Biochemist: Which surface of the target does this nanobody cover? The target is a redoxin domain-containing protein from an unclassified Oscillochloris.

Target sequence: MERKLNTTRPRLSVGNVVPNFTLKDLNDEPISRGAYRVLRHLVLVLLPNISAATQTYIEELRDSYATIHAAEGEVLVLIGEPVAQAAEVYAELDTPFHILIDSEKAVSAKFLPEGAGYGIFILDRYGALHAQWVLSAPPFPPVEDVVEWIEAIDNQCTL

Starting nanobody: EVQLVESGGGLVQAGGSLRLSCAASGFTISHQLLYWYRQAPGKEREWVAAINRFEDTRYADSVKGRFTISRDNSKNTVYLQMNSLKPEDTAVYYCNVEDVLEDDEYQNYWGQGTQVTVSS

Here is the predicted structure of the unmutated complex.
């Protein structure tokens, strides 16, 4: 059965370096997108709120994290909820990656057009955008597609 | 005033070891990206190693397994341990510290470099 995604027109262009940002994680620790520059490819996952669909997707990312990490990738999830609500729900998920709080959605606004609440962005280790899904609603792309993008980027020419 | 001062370079025989240090003053390196670069005569400057605040590391293929980047935040210093040195490692070595600024900008700081010469 074919999965239909609720895509919208993206704000960012493939091939361009995406905006940097620094947000606090669930433990009030500042984490920057730029902290992985030169080191790891990135999967950025922008979610507007807590829901069954977003929790399920974070769990799927967690379950694939070892494969992403082995391809020299890293995952950052941005949540548009207050820290108290996000920490209660997502601390139980025991993710190996950072969940960052974008409660005012100021960072998400740099990545997403109006009307889109969700985004998944695949960056190389220099911050250039290779792929994106900009969505108005669930469902999300299969995590297998995200893994394939990270593996493909990592298999490109060596320095 | 922000300064980076490399030290530990010199002349060494092939197969030998050197440890480079880069001491920072005027700012704290604890959350910064730290790099080593090198430039051989007549060549472009090339990246050698990186370390982030989480101690995640990456190396250029030409040095992997021989060089180790590390940091000591209490001494505000980044290191490059260079083992099994080869004549092709001869270069001026530069440390580079990258600071993430507000408004999604980077500030880069460079040292003046330290010469490493590996004789055959």
């Amino acid at each position: 059965m074919e999965r239909k995604l609720n895509t919208t027109r993206p704000r960012l262009s493939v091939g361009n370096v995406v905006p940097n940002f620094t947000l606090k994680d669930l433990n009030d620790e500042p984490i920057s997108r730029g902290a992985y520059r030169v080191l790891r490819h990135l999967v950025l996952v922008l979610l507007p709120n807590i829901s069954a669909a977003t929790q399920t997707y974070i769990e799927e990312l967690r379950d694939s994290y070892a494969t992403i990490h082995a391809a020299e990738g890293e995952v950052l999830v941005l949540i548009g909820e207050p820290v108290a609500q996000a920490a209660e729900v997502y601390a139980e998920l025991d993710t190996p990656f950072h969940i960052l709080i974008d409660s005012e959605k100021a960072v998400s606004a740099k990545f997403l057009p109006e009307g889109a609440g969700y985004g998944i962005f695949i960056l190389d280790r220099y911050g250039a955008l290779h792929a994106q899904w900009v969505l108005s609603a669930p469902p999300f792309p299969p995590v297998e597609d995200v893994v394939e993008w990270i593996e493909a980027i990592d298999n490109q020419c060596t320095l | 005033e922000v300064q980076l001062v490399e030290s530990g370079g010199g002349l060494v025989q092939a197969g030998g070891s050197l440890r480079l240090s880069c001491a920072a003053s005027g700012f704290t390196i604890s959350h910064q990206l730290l790099y080593w670069y090198r430039q051989a005569p007549g060549k472009e400057r090339e990246w050698v190693a990186a370390i982030n605040r989480f101690e995640d590391t990456r190396y250029a293929d030409s040095v992997k397994g021989r060089f180790t980047i590390s940091r000591d935040n209490s001494k505000n210093t980044v290191y490059l341990q260079m083992n099994s040195l080869k004549p092709e490692d001869t270069a001026v070595y530069y440390c580079n510290v990258e600071d993430v600024l507000e408004d999604d900008e980077y500030q880069n700081y460079w040292g003046q470099g330290t010469q490493v010469t590996v004789s055959s």

Structural biologist: It covers the target's stretch from E29 to R40, which runs from a strand through a short helix into a loop, along with nearby N20 and R125. Both chains are numbered sequentially, without an antibody scheme. All structures and binding effects here are computed predictions, not laboratory measurements.

Biochemist: The first candidate is R58S+E98L. What do those binder residues do?

Structural biologist: R58 in CDR2 hydrogen-bonds to the target's V38 backbone and lies against its R125, despite the shared charge. E98 in CDR3 forms a salt bridge with target R37. The pair ranks far worse than the start, and no reliable pose emerges. Losing those polar interactions may be responsible, but I cannot separate the edits.

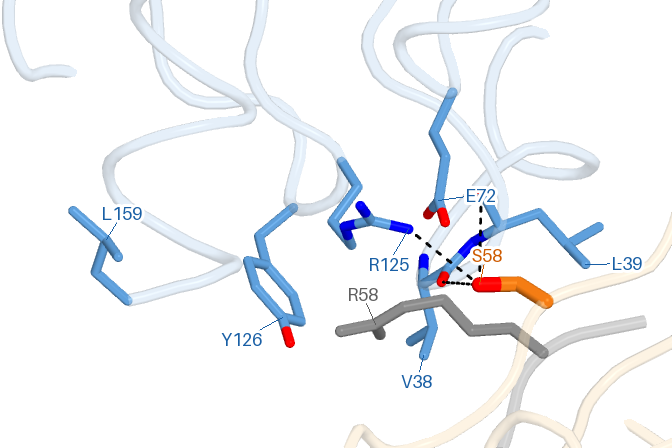
R58S near target V38, E72 and R125, with the old side chain gray, the new one orange and target residues blue. Dashes in these pictures mark polar contacts in a single prediction; some don't hold up in repeat predictions, and the text doesn't count them.

Biochemist: What about L33M+Y35R in CDR1?

Structural biologist: L33 grazes target G34, A35, R37 and L39, while Y35 rests on target V38. The calculation strongly disfavors this candidate and cannot place it with confidence. Perhaps arginine is a poor partner for a valine that has positive R37 beside it, though the methionine could also contribute.

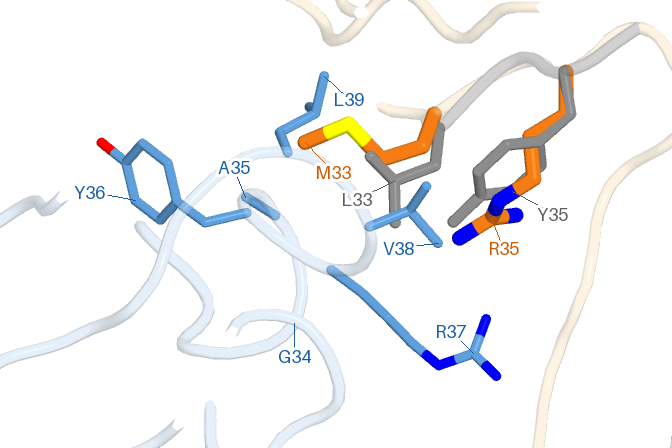
L33M+Y35R laid onto the earlier pose, beside target G34 through L39.

Biochemist: And D104G in CDR3?

Structural biologist: D104 sits against target N20. The edit ranks better and gives us a new running best. Glycine only brushes N20, so added contact is not the explanation. Removing a charge or letting the loop bend differently might help.

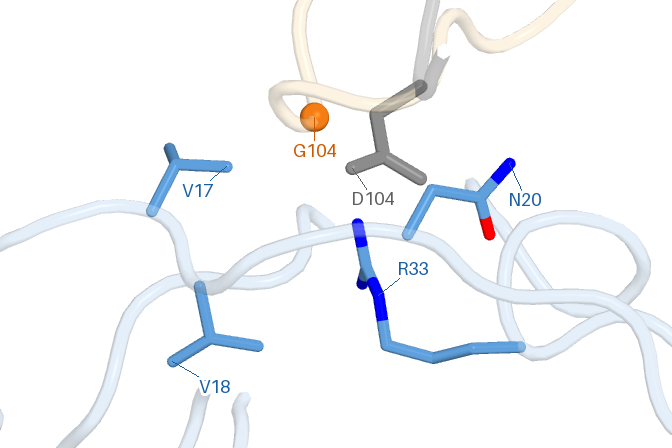
D104G near target V18, N20 and R33, with the old binder laid onto the new pose.

Biochemist: With G104 in place, how does T57I+Y106T fare?

Structural biologist: T57 in CDR2 hardly reaches target L39, and Y106 in CDR3 leans on target R37. This pair is favored by the calculation, so both edits join the running best. I57 remains marginal, and T106 still meets R37. Elsewhere, binder R58 trades a hydrogen bond to target Y126 for a salt bridge with E72, and binder D56 approaches the target's similarly charged E74. The benefit may be indirect, and neither edit can claim it alone.

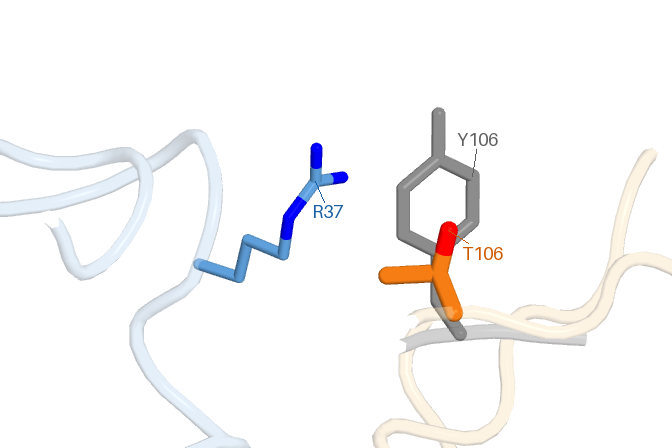
Y106T beside target R37.

Biochemist: What happens with L33I+V100W?

Structural biologist: L33 now rests on target A35. V100 in CDR3 contacts target N20, G34 and R37, and its backbone hydrogen-bonds to N20. The candidate ranks worse than the running best. I33 touches A35 and R37, while W100 meets N20, S32 and G34 and bonds to the G34 backbone instead. Binder Y35 and R58 gain hydrogen bonds, but R58 loses its bridge to target E72. The bulky tryptophan or the branched isoleucine may shift how the binder sits.

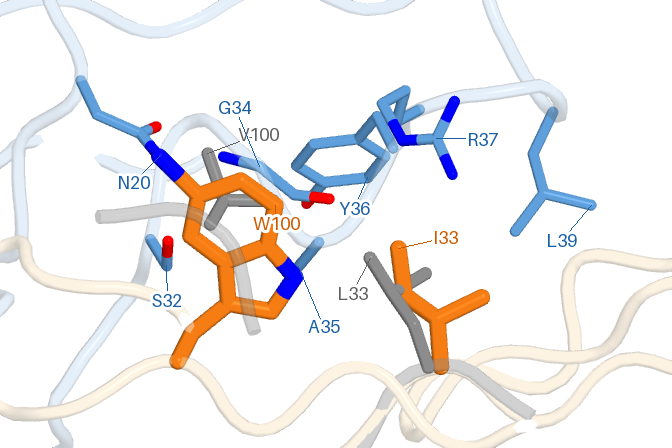
L33I+V100W near target N20, G34 and R37, with the old binder laid onto the new pose.

Biochemist: How about R53E+R58W in CDR2?

Structural biologist: R53 pairs with target E29 and hydrogen-bonds to the P30 backbone. R58 bonds to the backbones of target V38 and L159, lies along L39 and R125, and bridges to E72. The result ranks far worse, with no dependable pose. Glutamate could repel E29, and tryptophan probably cannot reproduce arginine's polar network.

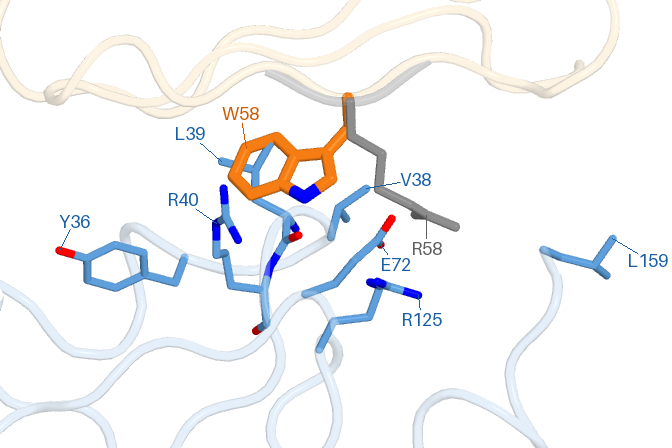
R58W laid onto the earlier pose, among target V38, L39, E72 and R125.

Biochemist: And I57L+R58K?

Structural biologist: I57 skims target L39, and R58 holds the network I just described. The calculation disfavors the pair. L57 is just as peripheral, while K58 keeps the bridge to target E72 but loses the backbone bonds and packing. The binder's framework W47 also comes off target V38. This suggests that positive charge alone is insufficient at position 58.

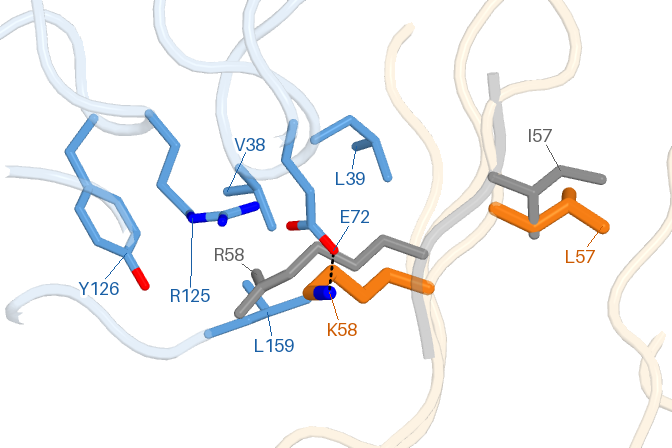
I57L+R58K near target V38, L39, E72 and R125.

Biochemist: What does Y35E+A50T do?

Structural biologist: Y35 covers target V38 and here hydrogen-bonds to the R37 backbone, while A50 in CDR2 sits against target L39. This candidate is heavily disfavored, and its placement is too uncertain to read contacts from. Both edits put more polar groups against a hydrophobic patch, where shedding their water would probably be costly.

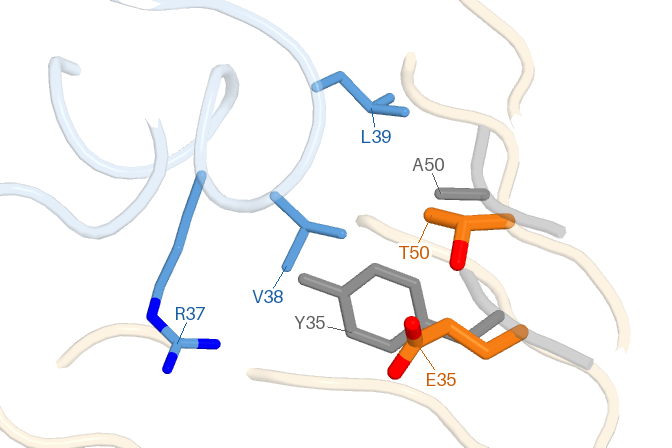
Y35E+A50T beside target R37, V38 and L39.

Biochemist: Where does R58K+V100A rank?

Structural biologist: R58 reaches the backbones of target V38 and L159, and V100 lies among target N20, G34 and R37. The pair ranks far worse than the running best. K58 bridges to E72 and touches L159, but lacks the backbone bonds. A100 keeps its backbone bond to N20, yet packs only against G34. Binder W47 again leaves V38, and new contacts from binder L33 and L101 apparently do not compensate. The smaller alanine may compound a cost from lysine.

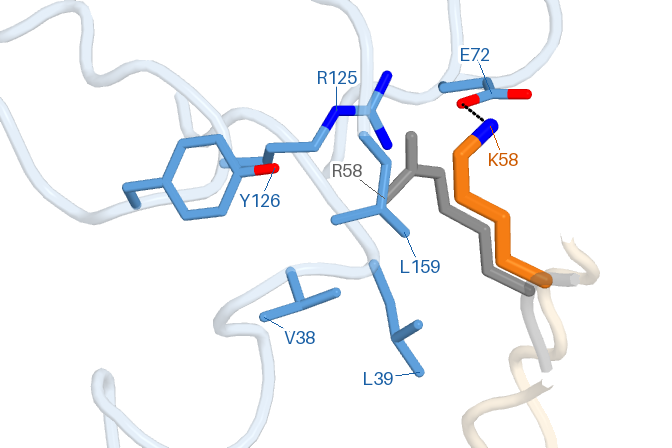
R58K with target V38, E72, R125 and L159.

Biochemist: What about H31Y by itself?

Structural biologist: H31 in CDR1 has no consistent contact with the target. The candidate ranks about the same, so the running best stands. Tyrosine does reach target P30, and aromatic rings often pair well with proline, but that contact seems too little to matter here.

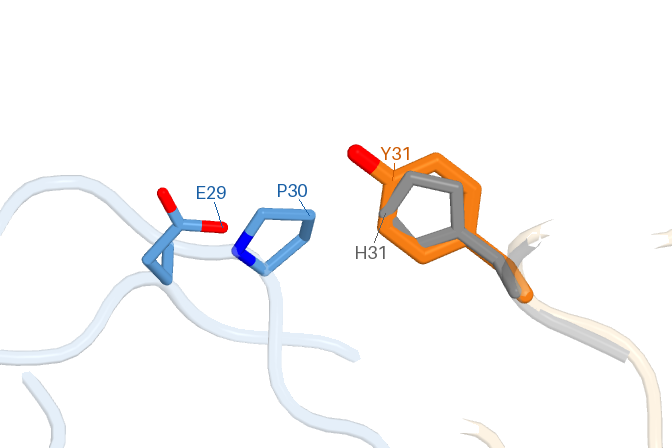
H31Y beside target E29 and P30.

Biochemist: And Y35F+L101F?

Structural biologist: Y35 has its contact with target V38 and its bond to the R37 backbone, while L101 in CDR3 just grazes target N20. The ranking is essentially unchanged, and neither edit is kept. F35 stays on V38 without the hydrogen bond, F101 lightly touches target T22, and binder R58 loses its salt bridge. I infer that the ring at position 35 matters more than the hydroxyl.

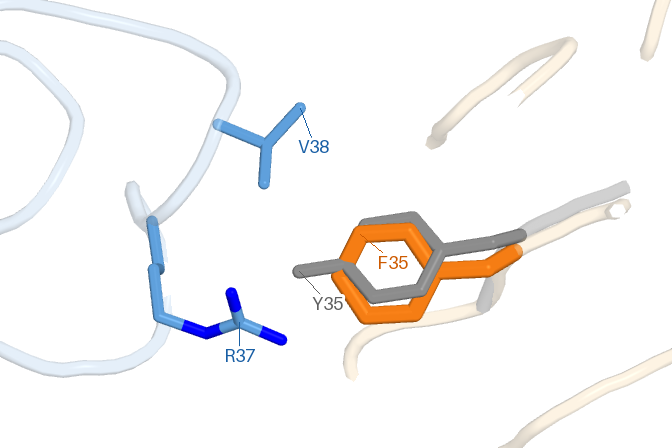
Y35F beside target R37 and V38.

Biochemist: How does D56E+V100L compare?

Structural biologist: D56 in CDR2 forms a salt bridge with target R40, close to E74, and V100 fits against target N20, G34 and R37. This one ranks worse. E56 retains the bridge and adds contact with target Y36, whereas L100 holds N20 but loses G34 and R37. Leucine's shape may fit less well, although the longer acid could also be responsible.

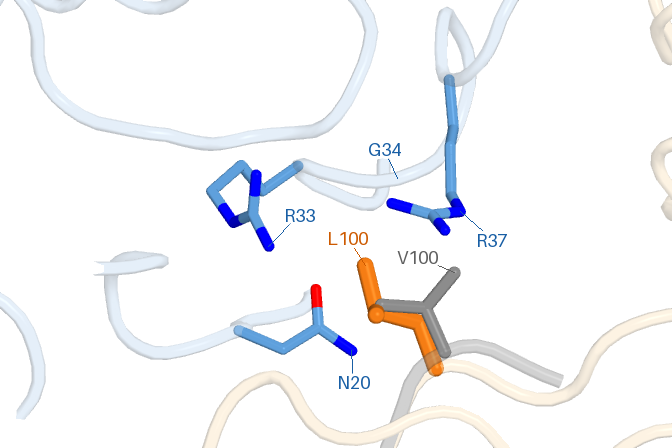
V100L near target N20, G34 and R37.

Biochemist: What comes of H31Y+R53Q?

Structural biologist: H31 lacks a steady partner, and R53 engages target E29 and the P30 backbone. The calculation favors the combination, which becomes the running best. Y31 lies against both E29 and P30, and Q53 preserves the backbone bond without the salt bridge. Binder F54 gains target H98, and binder L33 moves from target A35 to R37 and L39. Binder R58 loses its bridge to E72, and E98 its packing against R37. Since H31Y alone is neutral, glutamine seems to make the difference, perhaps by leaving room for tyrosine at E29. Its effect without tyrosine is unknown.

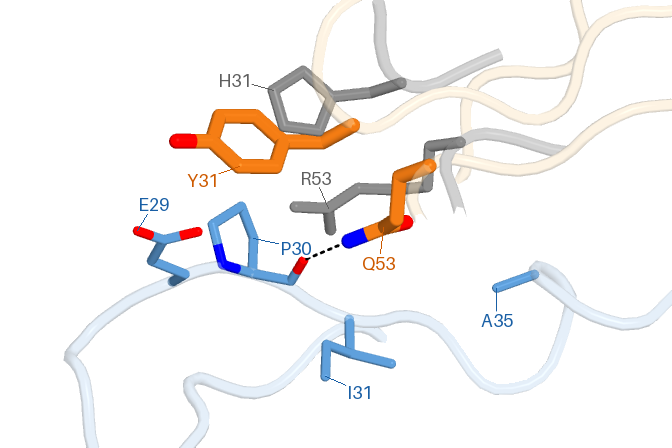
H31Y+R53Q near target E29, P30 and I31.

Biochemist: On that background, what does R58K do alone?

Structural biologist: R58 now bonds to the target's V38 backbone and rests along L39 and R125. Lysine ranks worse. It forms a salt bridge with target E72 but gives up that bond and the packing. With the edit isolated, the likeliest reading is that arginine's flat, hydrogen-bonding guanidinium group is worth more here than an ion pair.

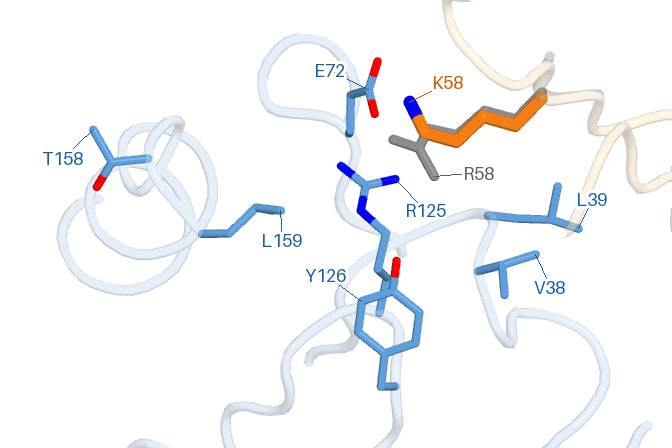
R58K among target V38, L39, E72 and R125.

Biochemist: And L33W?

Structural biologist: L33 is nestled against target R37 and L39. Tryptophan is strongly disfavored by the calculation, which finds no convincing pose. The large ring probably overfills the space that leucine occupies.

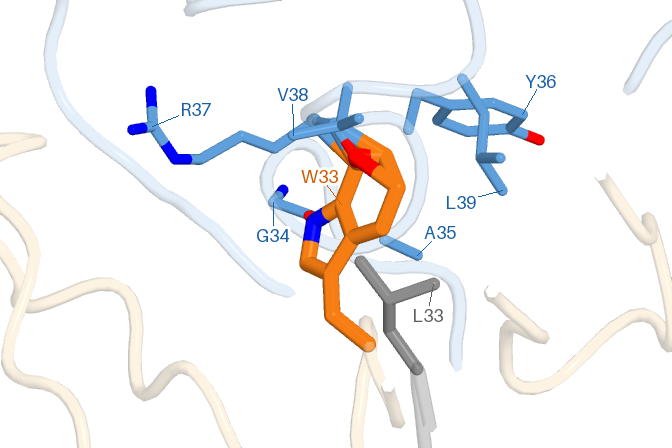
L33W beside target A35, R37 and L39.

Biochemist: What about V100P?

Structural biologist: In the running best, V100 contacts target N20, F21 and S32, and its backbone hydrogen-bonds to T22. The candidate ranks worse. Proline scarcely reaches T22, and binder D103 loses its backbone bond to target K110. Proline has no amide hydrogen and restricts the backbone, either of which could disturb this part of CDR3.

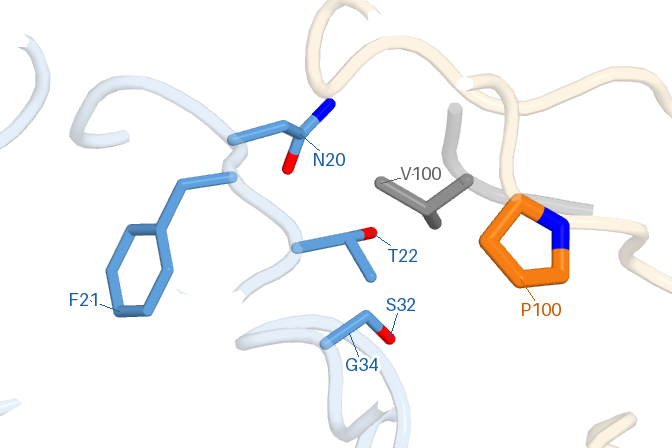
V100P near target N20, F21, T22 and S32.

Biochemist: Which design is best overall?

Structural biologist: The one carrying H31Y+R53Q+T57I+D104G+Y106T. It ranks far better than the start, and its interface is predicted with confidence.

Final sequence: EVQLVESGGGLVQAGGSLRLSCAASGFTISYQLLYWYRQAPGKEREWVAAINQFEDIRYADSVKGRFTISRDNSKNTVYLQMNSLKPEDTAVYYCNVEDVLEDGETQNYWGQGTQVTVSS

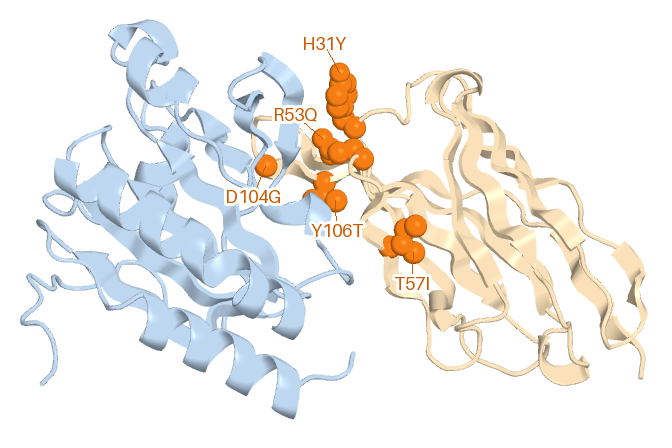
The whole final complex, with the target pale blue, the binder pale orange and side chains that differ from the start as orange spheres.

Biochemist: So what does this target want from a binder?

Structural biologist: The predictions favor a close-fitting, largely nonpolar cover over target V38 and L39, supplied by binder L33, W47, A50 and an aromatic ring at position 35. Around it, binder N52, Q53 and R58 hydrogen-bond to the target's backbone, F54 lies on target I31, Y36 and H98, and D56 pairs with target R40. Tyrosine at binder position 31 is favored together with glutamine at 53. In CDR3, the preference is for valine at 100 and glycine at 104, while T106 is favored in company with CDR2's I57.

The predictions argue against replacing binder R58, even with lysine, and against tryptophan at 33 or proline at 100. Charged residues at 35 also look unsuitable, though that evidence comes only from paired edits. Overall, fit and hydrogen bonds to the target's backbone appear to count for more than extra salt bridges.